A tryptophan near the C-terminal end of the target gives the site its character: a broad aromatic surface on a helix, with a lysine beside it. The target is a conserved protein with a predicted RNA-binding PUA domain, from Candidatus Methanosuratincola. Every structure and every binding result described here came from computation; none was measured at the bench.

Target sequence: MLIKKRHPVSTKEIKEILERASRIAPKLPETIDKKKGLEVVELDSGEKVYLQEKRPVLIELEGKLMPALTASEGVLSEIPRIVVDMGAVPYICNGADVMAPGIRSVPEGVKPGDVVAVADERHNKVLAVGVLAMERERILNREKGKAVKNVHHVGDEIWKNMLKI

Starting binder, a 75-residue minibinder: MRRLFERAKRYFKRFERRFKNDRQRRLYRRLFYIFLYYVEDFDDPGDDDVTDEEFRELFRLFEQFFKQLRRELRQ

The two are predicted to dock like this:
């Protein structure tokens, strides 16, 4: 991951981010202390990573705001959860998108463009956060193709807090 | 490192001897990170019992992951 820019986030923008975060997960704004300020890092791959005291707290890709995986279970449990078979775990944690045949469970009411968490079927560990890319009905019909765009996963540089400037 | 962590390292070191190239070593290190992520909950305070069977089950799961990916890397 290569950093294109890094700069402080304005007070006005922090307020807007908190409002957007509350719509994603009601507890997500609690992870952000606006008195401490935020920085944003823009990656050459297109992601924005929001840092508080040099720690990732939020990620944004193409206007979709989501928690970093360092978020509490309370925060992560507030976003829709896609459950995958155990065979998918090493691929997802290597950055692969989630393919529909690997999915065991899709919650009702989700639609393409929604921010989702990806968790394993056996231990319920959250492996990634991303963006739903396929209609729920097509996933349930086991159609081939990308179901979730993998934005941020266990073992990536964001998760390890090893971003280079 | 915690005691369960040291047990995991010993089991992963035995599997490491099956490496054939740098690509497999990188895959193994990534699988090790995943394994550590999964085992961290077994050492939670107040957890009465982290059984040897649960530990071995997780280890076998990650051996299966490695074998599957190793087969694909031969391509």
């Amino acid at each position: 991951m290569l950093i294109k820019k890094r700069h402080p986030v304005s007070t006005k923008e922090i307020k807007e981010i908190l409002e957007r975060a509350s719509r994603i997960a009601p507890k997500l704004p609690e992870t952000i202390d606006k008195k401490k300020g935020l920085e944003v890092v823009e990656l050459d791959s297109g992601e924005k990573v929001y840092l508080q005291e040099k720690r990732p707290v939020l990620i944004e890709l193409e206007g979709k705001l989501m928690p970093a995986l360092t978020a509490s279970e309370g925060v992560l449990s507030e976003i829709p959860r896609i459950v995958v078979d155990m065979g998918a775990v090493p691929y997802i944690c290597n950055g692969a998108d989630v393919m529909a045949p690997g999915i065991r469970s899709v919650p009702e009411g989700v639609k393409p463009g929604d921010v989702v968490a990806v968790a394993d079927e056996r231990h319920n560990k959250v492996l990634a956060v991303g963006v739903l890319a396929m209609e729920r009905e097509r996933i349930l019909n086991r159609e081939k193709g990308k179901a979730v765009k993998n934005v941020h996963h266990v073992g990536d540089e964001i998760w390890k807090n090893m971003l280079k400037i | 490192m915690r005691r369960l962590f040291e047990r995991a390292k010993r089991y992963f070191k035995r599997f490491e001897r099956r490496f054939k190239n740098d690509r497999q070593r990188r895959l193994y290190r990534r699988l090790f990170y995943i394994f550590l992520y999964y085992v961290e909950d077994f050492d939670d305070p107040g957890d009465d019992d982290v059984t040897d069977e649960e530990f071995r089950e997780l280890f076998r799961l990650f051996e299966q992951f490695f074998k599957q990916l190793r087969r694909e890397l031969r391509q």

The tryptophan is W159 and its neighbor is K160. Around them the site mixes apolar and aromatic residues (V89, P90, Y91, L127) with basic ones (R122, K125) and the small G155. The binder meets it with helices 2 and 3. The starting binder was the first parent sequence, and its predicted pose was too uncertain to assign contacts to any of its residues.

The first mutant was I34A/Y37H/Y38F/F65W, with three substitutions on binder helix 2 and the last on helix 3. What the old residues touched could not be said. The mutant was a poorer predicted binder, and the parent sequence was kept. Its own pose was equally uncertain, so no contact explains the result, and the four substitutions cannot be separated.

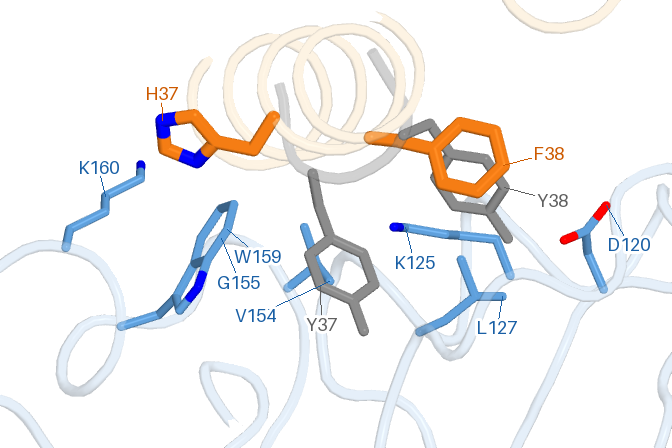
Close-up of Y38F and Y37H, with the old side chains in gray, the new ones in orange and target residues including K125, G155 and W159 in blue. Each close-up shows one of several predicted models, with close polar atoms joined by dashes; the description keeps to bonds found in a majority of the models.

The next mutant, I34G/Y38L/F55L/Q68E, changed two residues on helix 2 and two on helix 3, again without assignable contacts beforehand. It underperformed the parent sequence in silico, which therefore stayed in place. The new pose was no clearer. Glycine tends to loosen helices, so I34G may have contributed, but the combination does not isolate it.

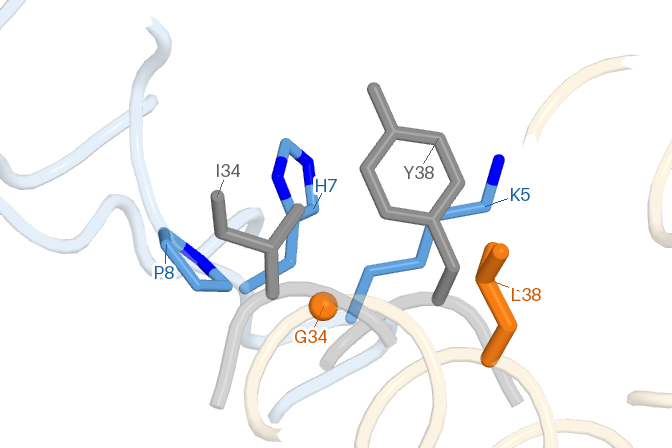
Close-up of Y38L and I34G, with target residues K5, H7 and P8.

E57K/L61E placed a basic residue where an acidic one had been and an acidic residue where leucine had been, both on helix 3. The parent's contacts there were unknown. In silico the mutant was level with the parent sequence, which was retained. With neither pose reliable, the contacts could not show why two changes of charge made so little difference.

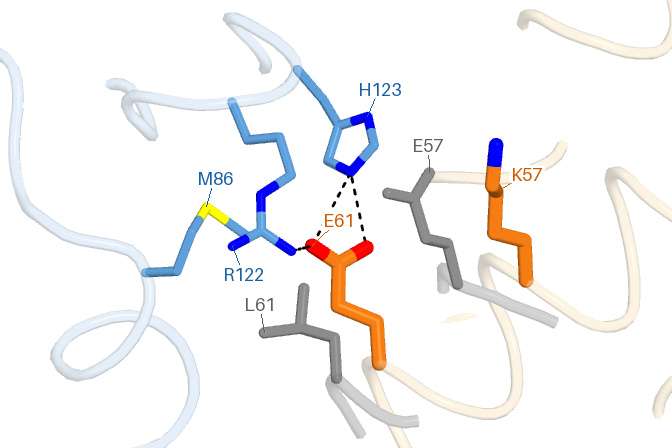
Close-up of L61E and E57K, with target residues M86, R122 and H123.

Y38T was a single substitution on helix 2, exchanging a large aromatic side chain for a small polar one. The tyrosine's partners were still unresolved. The mutant was a poorer predicted binder and was not carried forward. No contacts could be assigned to T38 either; the loss of size and aromatic surface is a plausible reason, though only an inference.

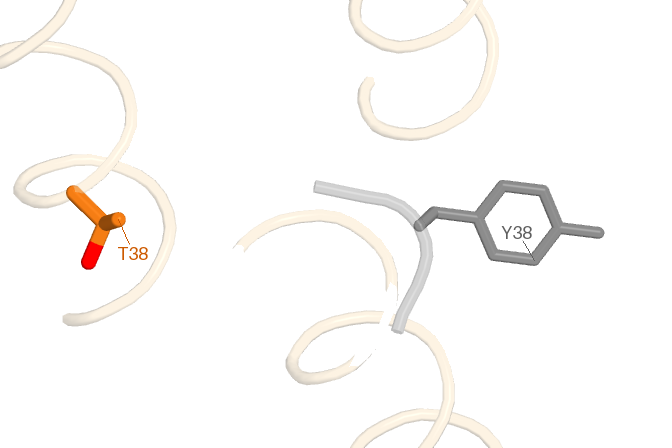
Close-up of Y38T, where no target residue is close enough to be drawn.

R30N/Y33L altered two more helix 2 positions, removing a positive charge and an aromatic ring whose contacts were unknown. This mutant outperformed the parent sequence in silico and became the new parent. The pose was now confident: N30 rested against target G155, and L33 lay against W159 and K160. An apolar leucine plausibly suits the tryptophan's surface, but the gain belongs to the pair.

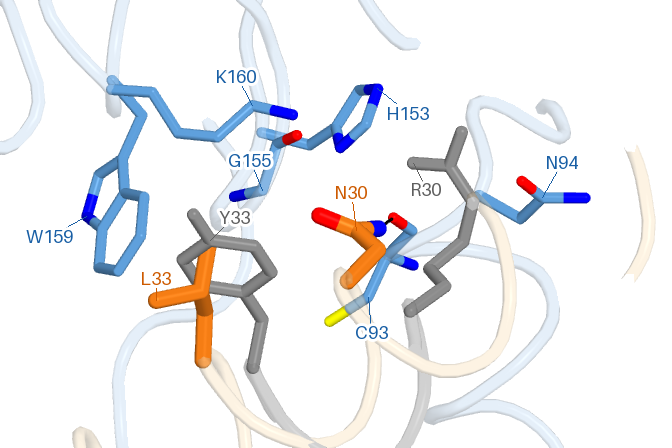
Close-up of R30N and Y33L, with target residues including G155, W159 and K160.

In N30Y/Y38M/Q68Y/E72M, two substitutions fell on each of helices 2 and 3. In the parent, N30 rested against G155; Y38 touched V89, D120, H123, K125 and L127 and hydrogen-bonded to D120; Q68 contacted Y91 and hydrogen-bonded to it; E72 had no lasting contact. The mutant was a far poorer predicted binder, so the parent sequence stood. The confident pose was gone. A bulky tyrosine may have fitted badly beside G155, but four simultaneous changes leave the cause open.

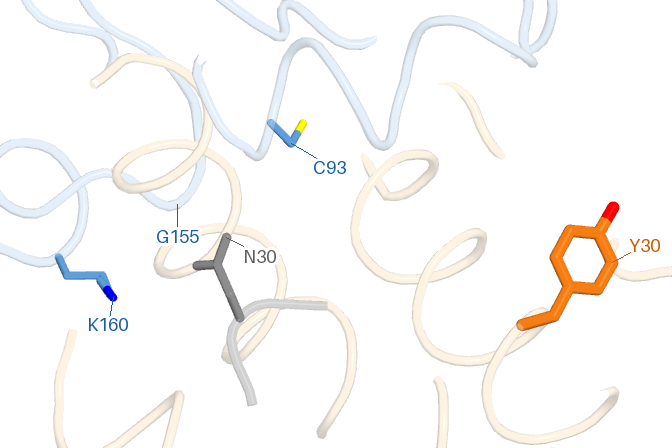
Close-up of N30Y, with target residues C93, G155 and K160.

D44E lengthened an acidic side chain in the loop after helix 2, at a position with no lasting target contact. The mutant and the parent sequence were about equal as predicted binders, and the parent was kept. E44 made no lasting contact either. The charge was unchanged and the site was remote from the target, which probably accounts for the small effect.

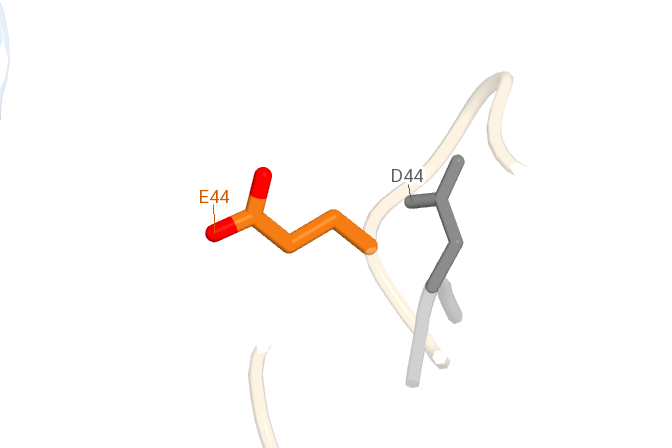
Close-up of D44E, where no target residue is close enough to be drawn.

Y37V addressed a well-connected helix 2 residue. Y37 lay against K125, V154 and W159, its side chain hydrogen-bonded to the backbone of V126, and its own backbone hydrogen-bonded to K125. The substitution made a far poorer predicted binder and was dropped. The pose was no longer reliable. Valine has neither the ring nor the hydroxyl group, so it probably could not replace these side-chain contacts.

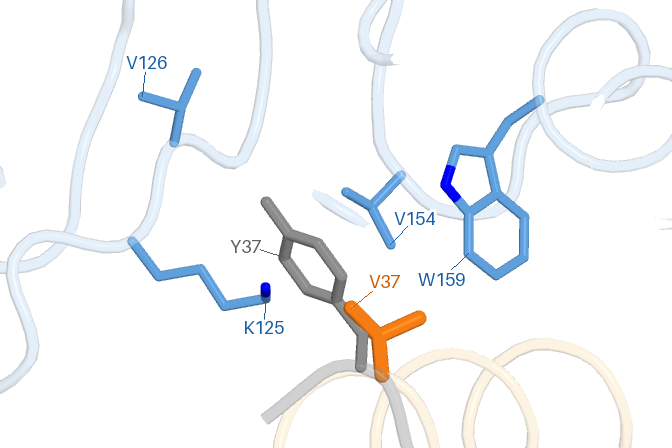
Close-up of Y37V, with target residues K125, V126, V154 and W159.

Y37Q tested the same position in the same parent sequence, this time with a polar side chain in place of the tyrosine and its contacts. It too underperformed by a wide margin in silico, and Y37 remained. Again no dependable pose was left. Glutamine can hydrogen-bond but has no aromatic ring; read with Y37V, this suggests that the ring and the polar group were needed together.

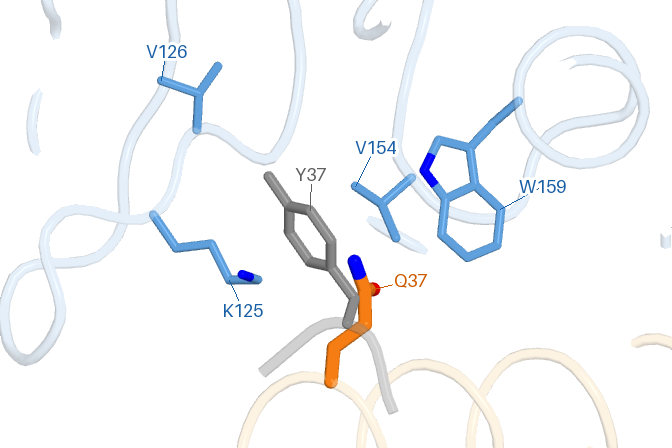
Close-up of Y37Q, with target residues K125, V126, V154 and W159.

F65Q moved to helix 3, where F65 had lain against P90. The mutant was a poorer predicted binder than the parent sequence, which was kept. Confidence in the pose was lost, so Q65 had no assignable contacts. A likely reason is that a polar amide is a weak substitute for an aromatic ring against proline.

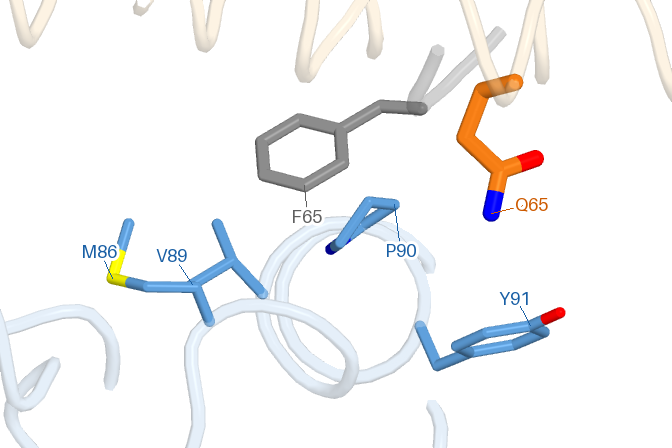
Close-up of F65Q, with target residues M86, V89, P90 and Y91.

Y38M isolated a substitution seen earlier only in combination. In the parent, Y38 still touched V89, D120, H123, K125 and L127 and hydrogen-bonded to D120. The mutant was a better predicted binder and became the parent sequence. M38 kept its contacts with V89, D120, K125 and L127 but lost H123 and the hydrogen bond, while N30 gained a hydrogen bond to K160. Methionine's flexible, apolar chain probably suits V89 and L127. The earlier failure of the combination therefore more likely lay with its other members.

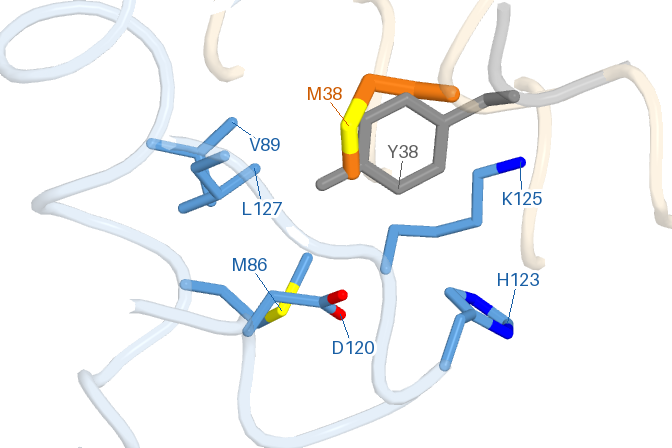
Close-up of Y38M, with target residues including V89, D120, K125 and L127.

I34G removed a whole side chain from helix 2, one that had lain against C93, V154 and G155. In silico the mutant underperformed, and I34 was retained. G34 made only faint contact with C93 and V154. Elsewhere L31 reached P90 and F62 reached C93, but N30 lost its hydrogen bond to the backbone of G155, E40 its salt bridge with K125, and F42 its contact with H123. Losing the apolar side chain probably left this part of the interface poorly filled.

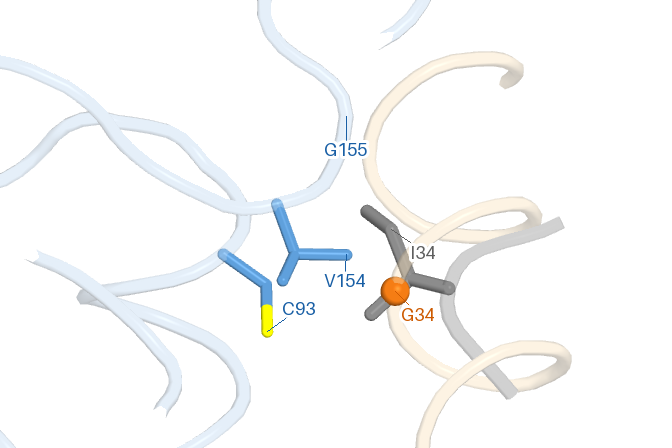
Close-up of I34G, with target residues C93, V154 and G155.

F62M exchanged one apolar residue for another on helix 3, where F62 had lain against V89 and P90. The result was a far poorer predicted binder, and the parent sequence was unchanged. The pose became unreliable. Since methionine is also apolar, the aromatic ring itself appears to have mattered here.

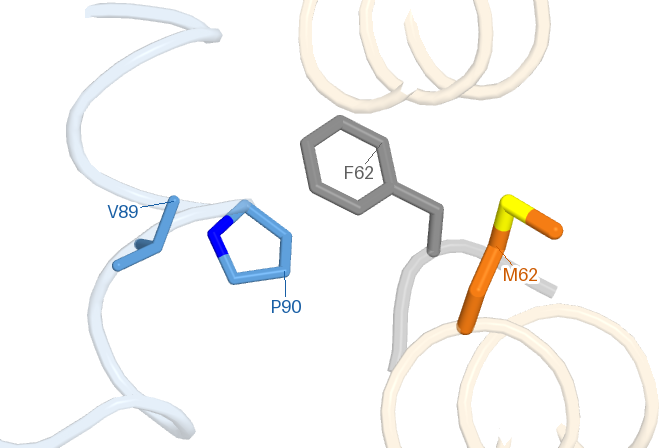
Close-up of F62M, with target residues V89 and P90.

N30M/E54Y/Q68N/L69E combined one helix 2 substitution with three on helix 3. N30 had contacted G155 and hydrogen-bonded to its backbone and to K160; E54 lay against H123; Q68 hydrogen-bonded to Y91; L69 brushed N94. The mutant was a poorer predicted binder and was set aside. M30 touched G155, W159 and K160 but made no hydrogen bonds. Y54 reached M86, R122 and H123 and hydrogen-bonded to D120, N68 kept the bond to Y91, and E69 lost N94. I34, E57 and L61 gained contacts with W159, M86 and P90, while M38 lost V89. The apolar M30's missing hydrogen bonds may have weighed against these gains, but the mixture proves nothing about any one change.

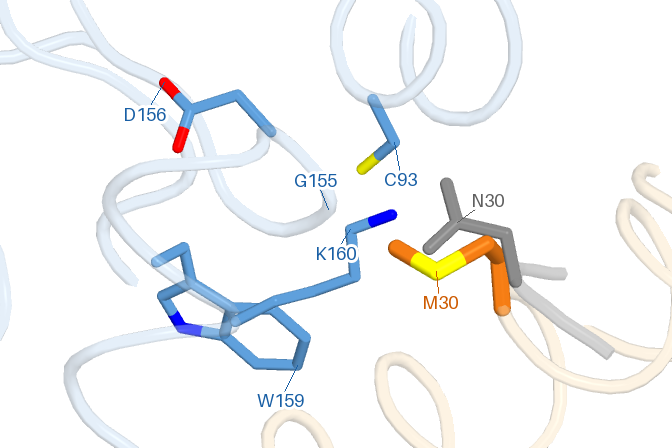
Close-up of N30M, with target residues including G155, W159 and K160.

V50E introduced an acidic residue near the start of helix 3, where V50 had no lasting target contact. The mutant outperformed the parent sequence in silico and replaced it. E50 made no lasting contact either, so the interface does not explain the improvement.

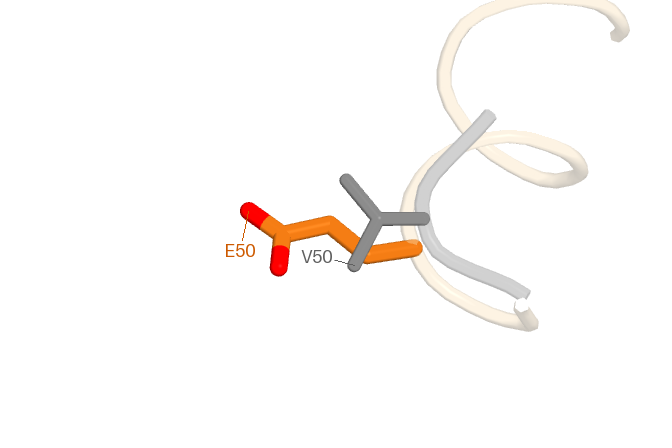
Close-up of V50E, where no target residue is close enough to be drawn.

Q68I replaced a polar helix 3 side chain that had hydrogen-bonded to Y91. The mutant was a far poorer predicted binder, and Q68 was kept. No confident placement survived. Isoleucine's side chain cannot form a hydrogen bond, which is the likeliest reason for the loss.

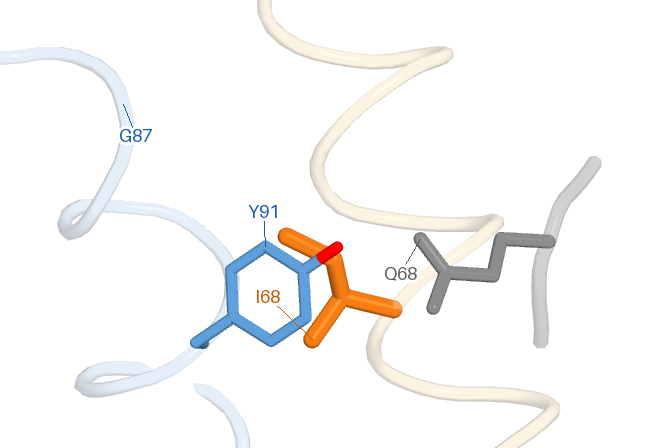
Close-up of Q68I, with target residues G87 and Y91.

E57K/F65L changed two helix 3 contacts: E57 formed a salt bridge with R122, and F65 lay against P90, Y91 and N94. The pair far underperformed the parent sequence in silico and was not adopted. The pose was lost. Lysine would be expected to repel R122, although E57K had made little difference alongside L61E in the uncertain starting pose. F65L may have contributed as well.

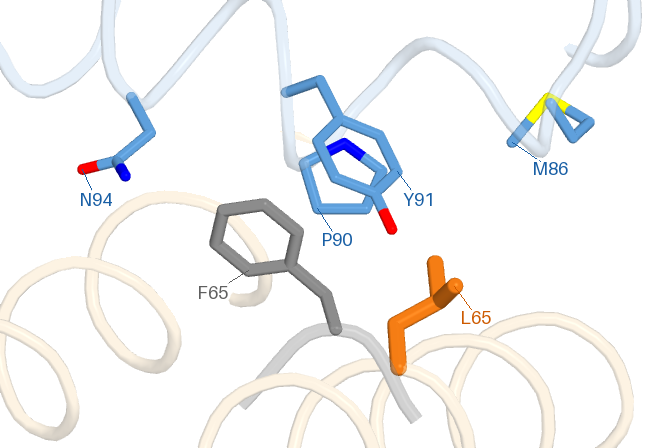
Close-up of F65L, with target residues M86, P90, Y91 and N94.

K13E/L27A/R29E/E54N spread its substitutions over all three helices. K13 and R29 had no lasting target contact, L27 brushed N94, and E54 brushed H123. The mutant was a better predicted binder and became the parent sequence. E13, A27 and E29 made no lasting contacts, whereas N54 lay against H123 and hydrogen-bonded to R122, and N30 gained contact with K160. The polar N54 is a reasonable candidate for part of the gain, but it was not tested alone.

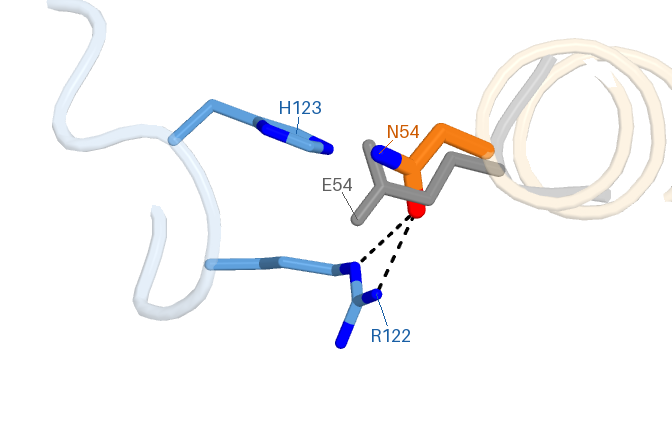
Close-up of E54N, with target residues R122 and H123.

N30S/F65Y/Q68F/L69I altered one helix 2 residue and three on helix 3. N30 contacted G155 and K160 and hydrogen-bonded to the backbone of G155; F65 lay against P90, Y91 and N94; Q68 hydrogen-bonded to Y91; L69 brushed N94. The mutant was a far poorer predicted binder, and the parent sequence remained. Its pose was not reliable. Phenylalanine at position 68 could not have kept the side-chain hydrogen bond, in line with Q68I, but the other changes may have mattered too.

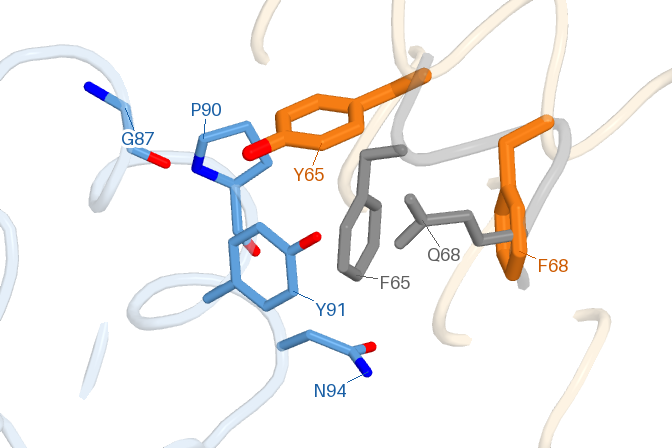
Close-up of F65Y and Q68F, with target residues G87, P90, Y91 and N94.

The K13E/L27A/R29E/E54N mutant was thus the best design overall. It carried eight substitutions relative to the starting binder, was a far better predicted binder, and had a confident predicted interface.

Final binder: MRRLFERAKRYFERFERRFKNDRQRRAYENLFLIFLYMVEDFDDPGDDDETDENFRELFRLFEQFFKQLRRELRQ

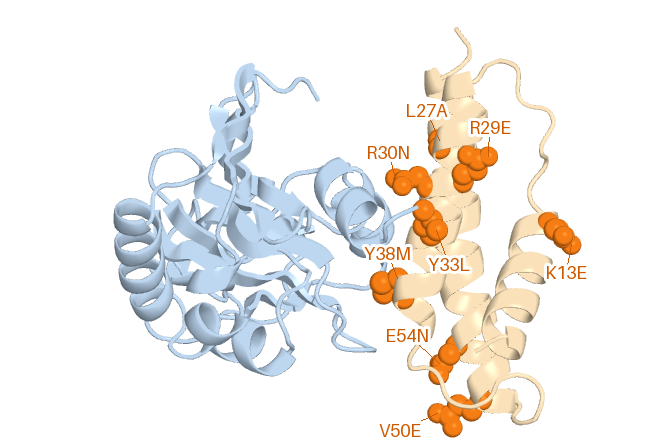
The whole final complex, with the target in pale blue, the binder in pale orange and the side chains that differ from the starting binder as orange spheres.

For this target, the predictions favored a binder whose helix 2 covers the surface around W159 and K125 while helix 3 covers P90 and Y91. On helix 2, Y37 had the clearest requirement, an aromatic ring with a polar group, since neither valine nor glutamine sufficed. Position 34 favored a apolar side chain over glycine, and position 38 favored methionine over tyrosine. L33 suited W159 and N30 suited G155 and K160, though both arrived together, and the later changes at position 30 were never tested alone.

On helix 3, phenylalanine was favored at 62 over methionine and at 65 over glutamine; other residues at 65 were tried only in combinations. Q68 was favored for its hydrogen bond to Y91, and isoleucine there was costly. N54 beside R122 and H123 looked promising but unproven. Acidic residues matched the target's basic patch, with E40 and D41 both forming salt bridges to K125 in the final model, though neither was varied. The predictions advised against trimming the apolar contacts, removing the hydrogen bond to Y91, or losing the ring at position 37. They also left a caution: V50E helped without touching the target, so contacts alone do not account for every gain.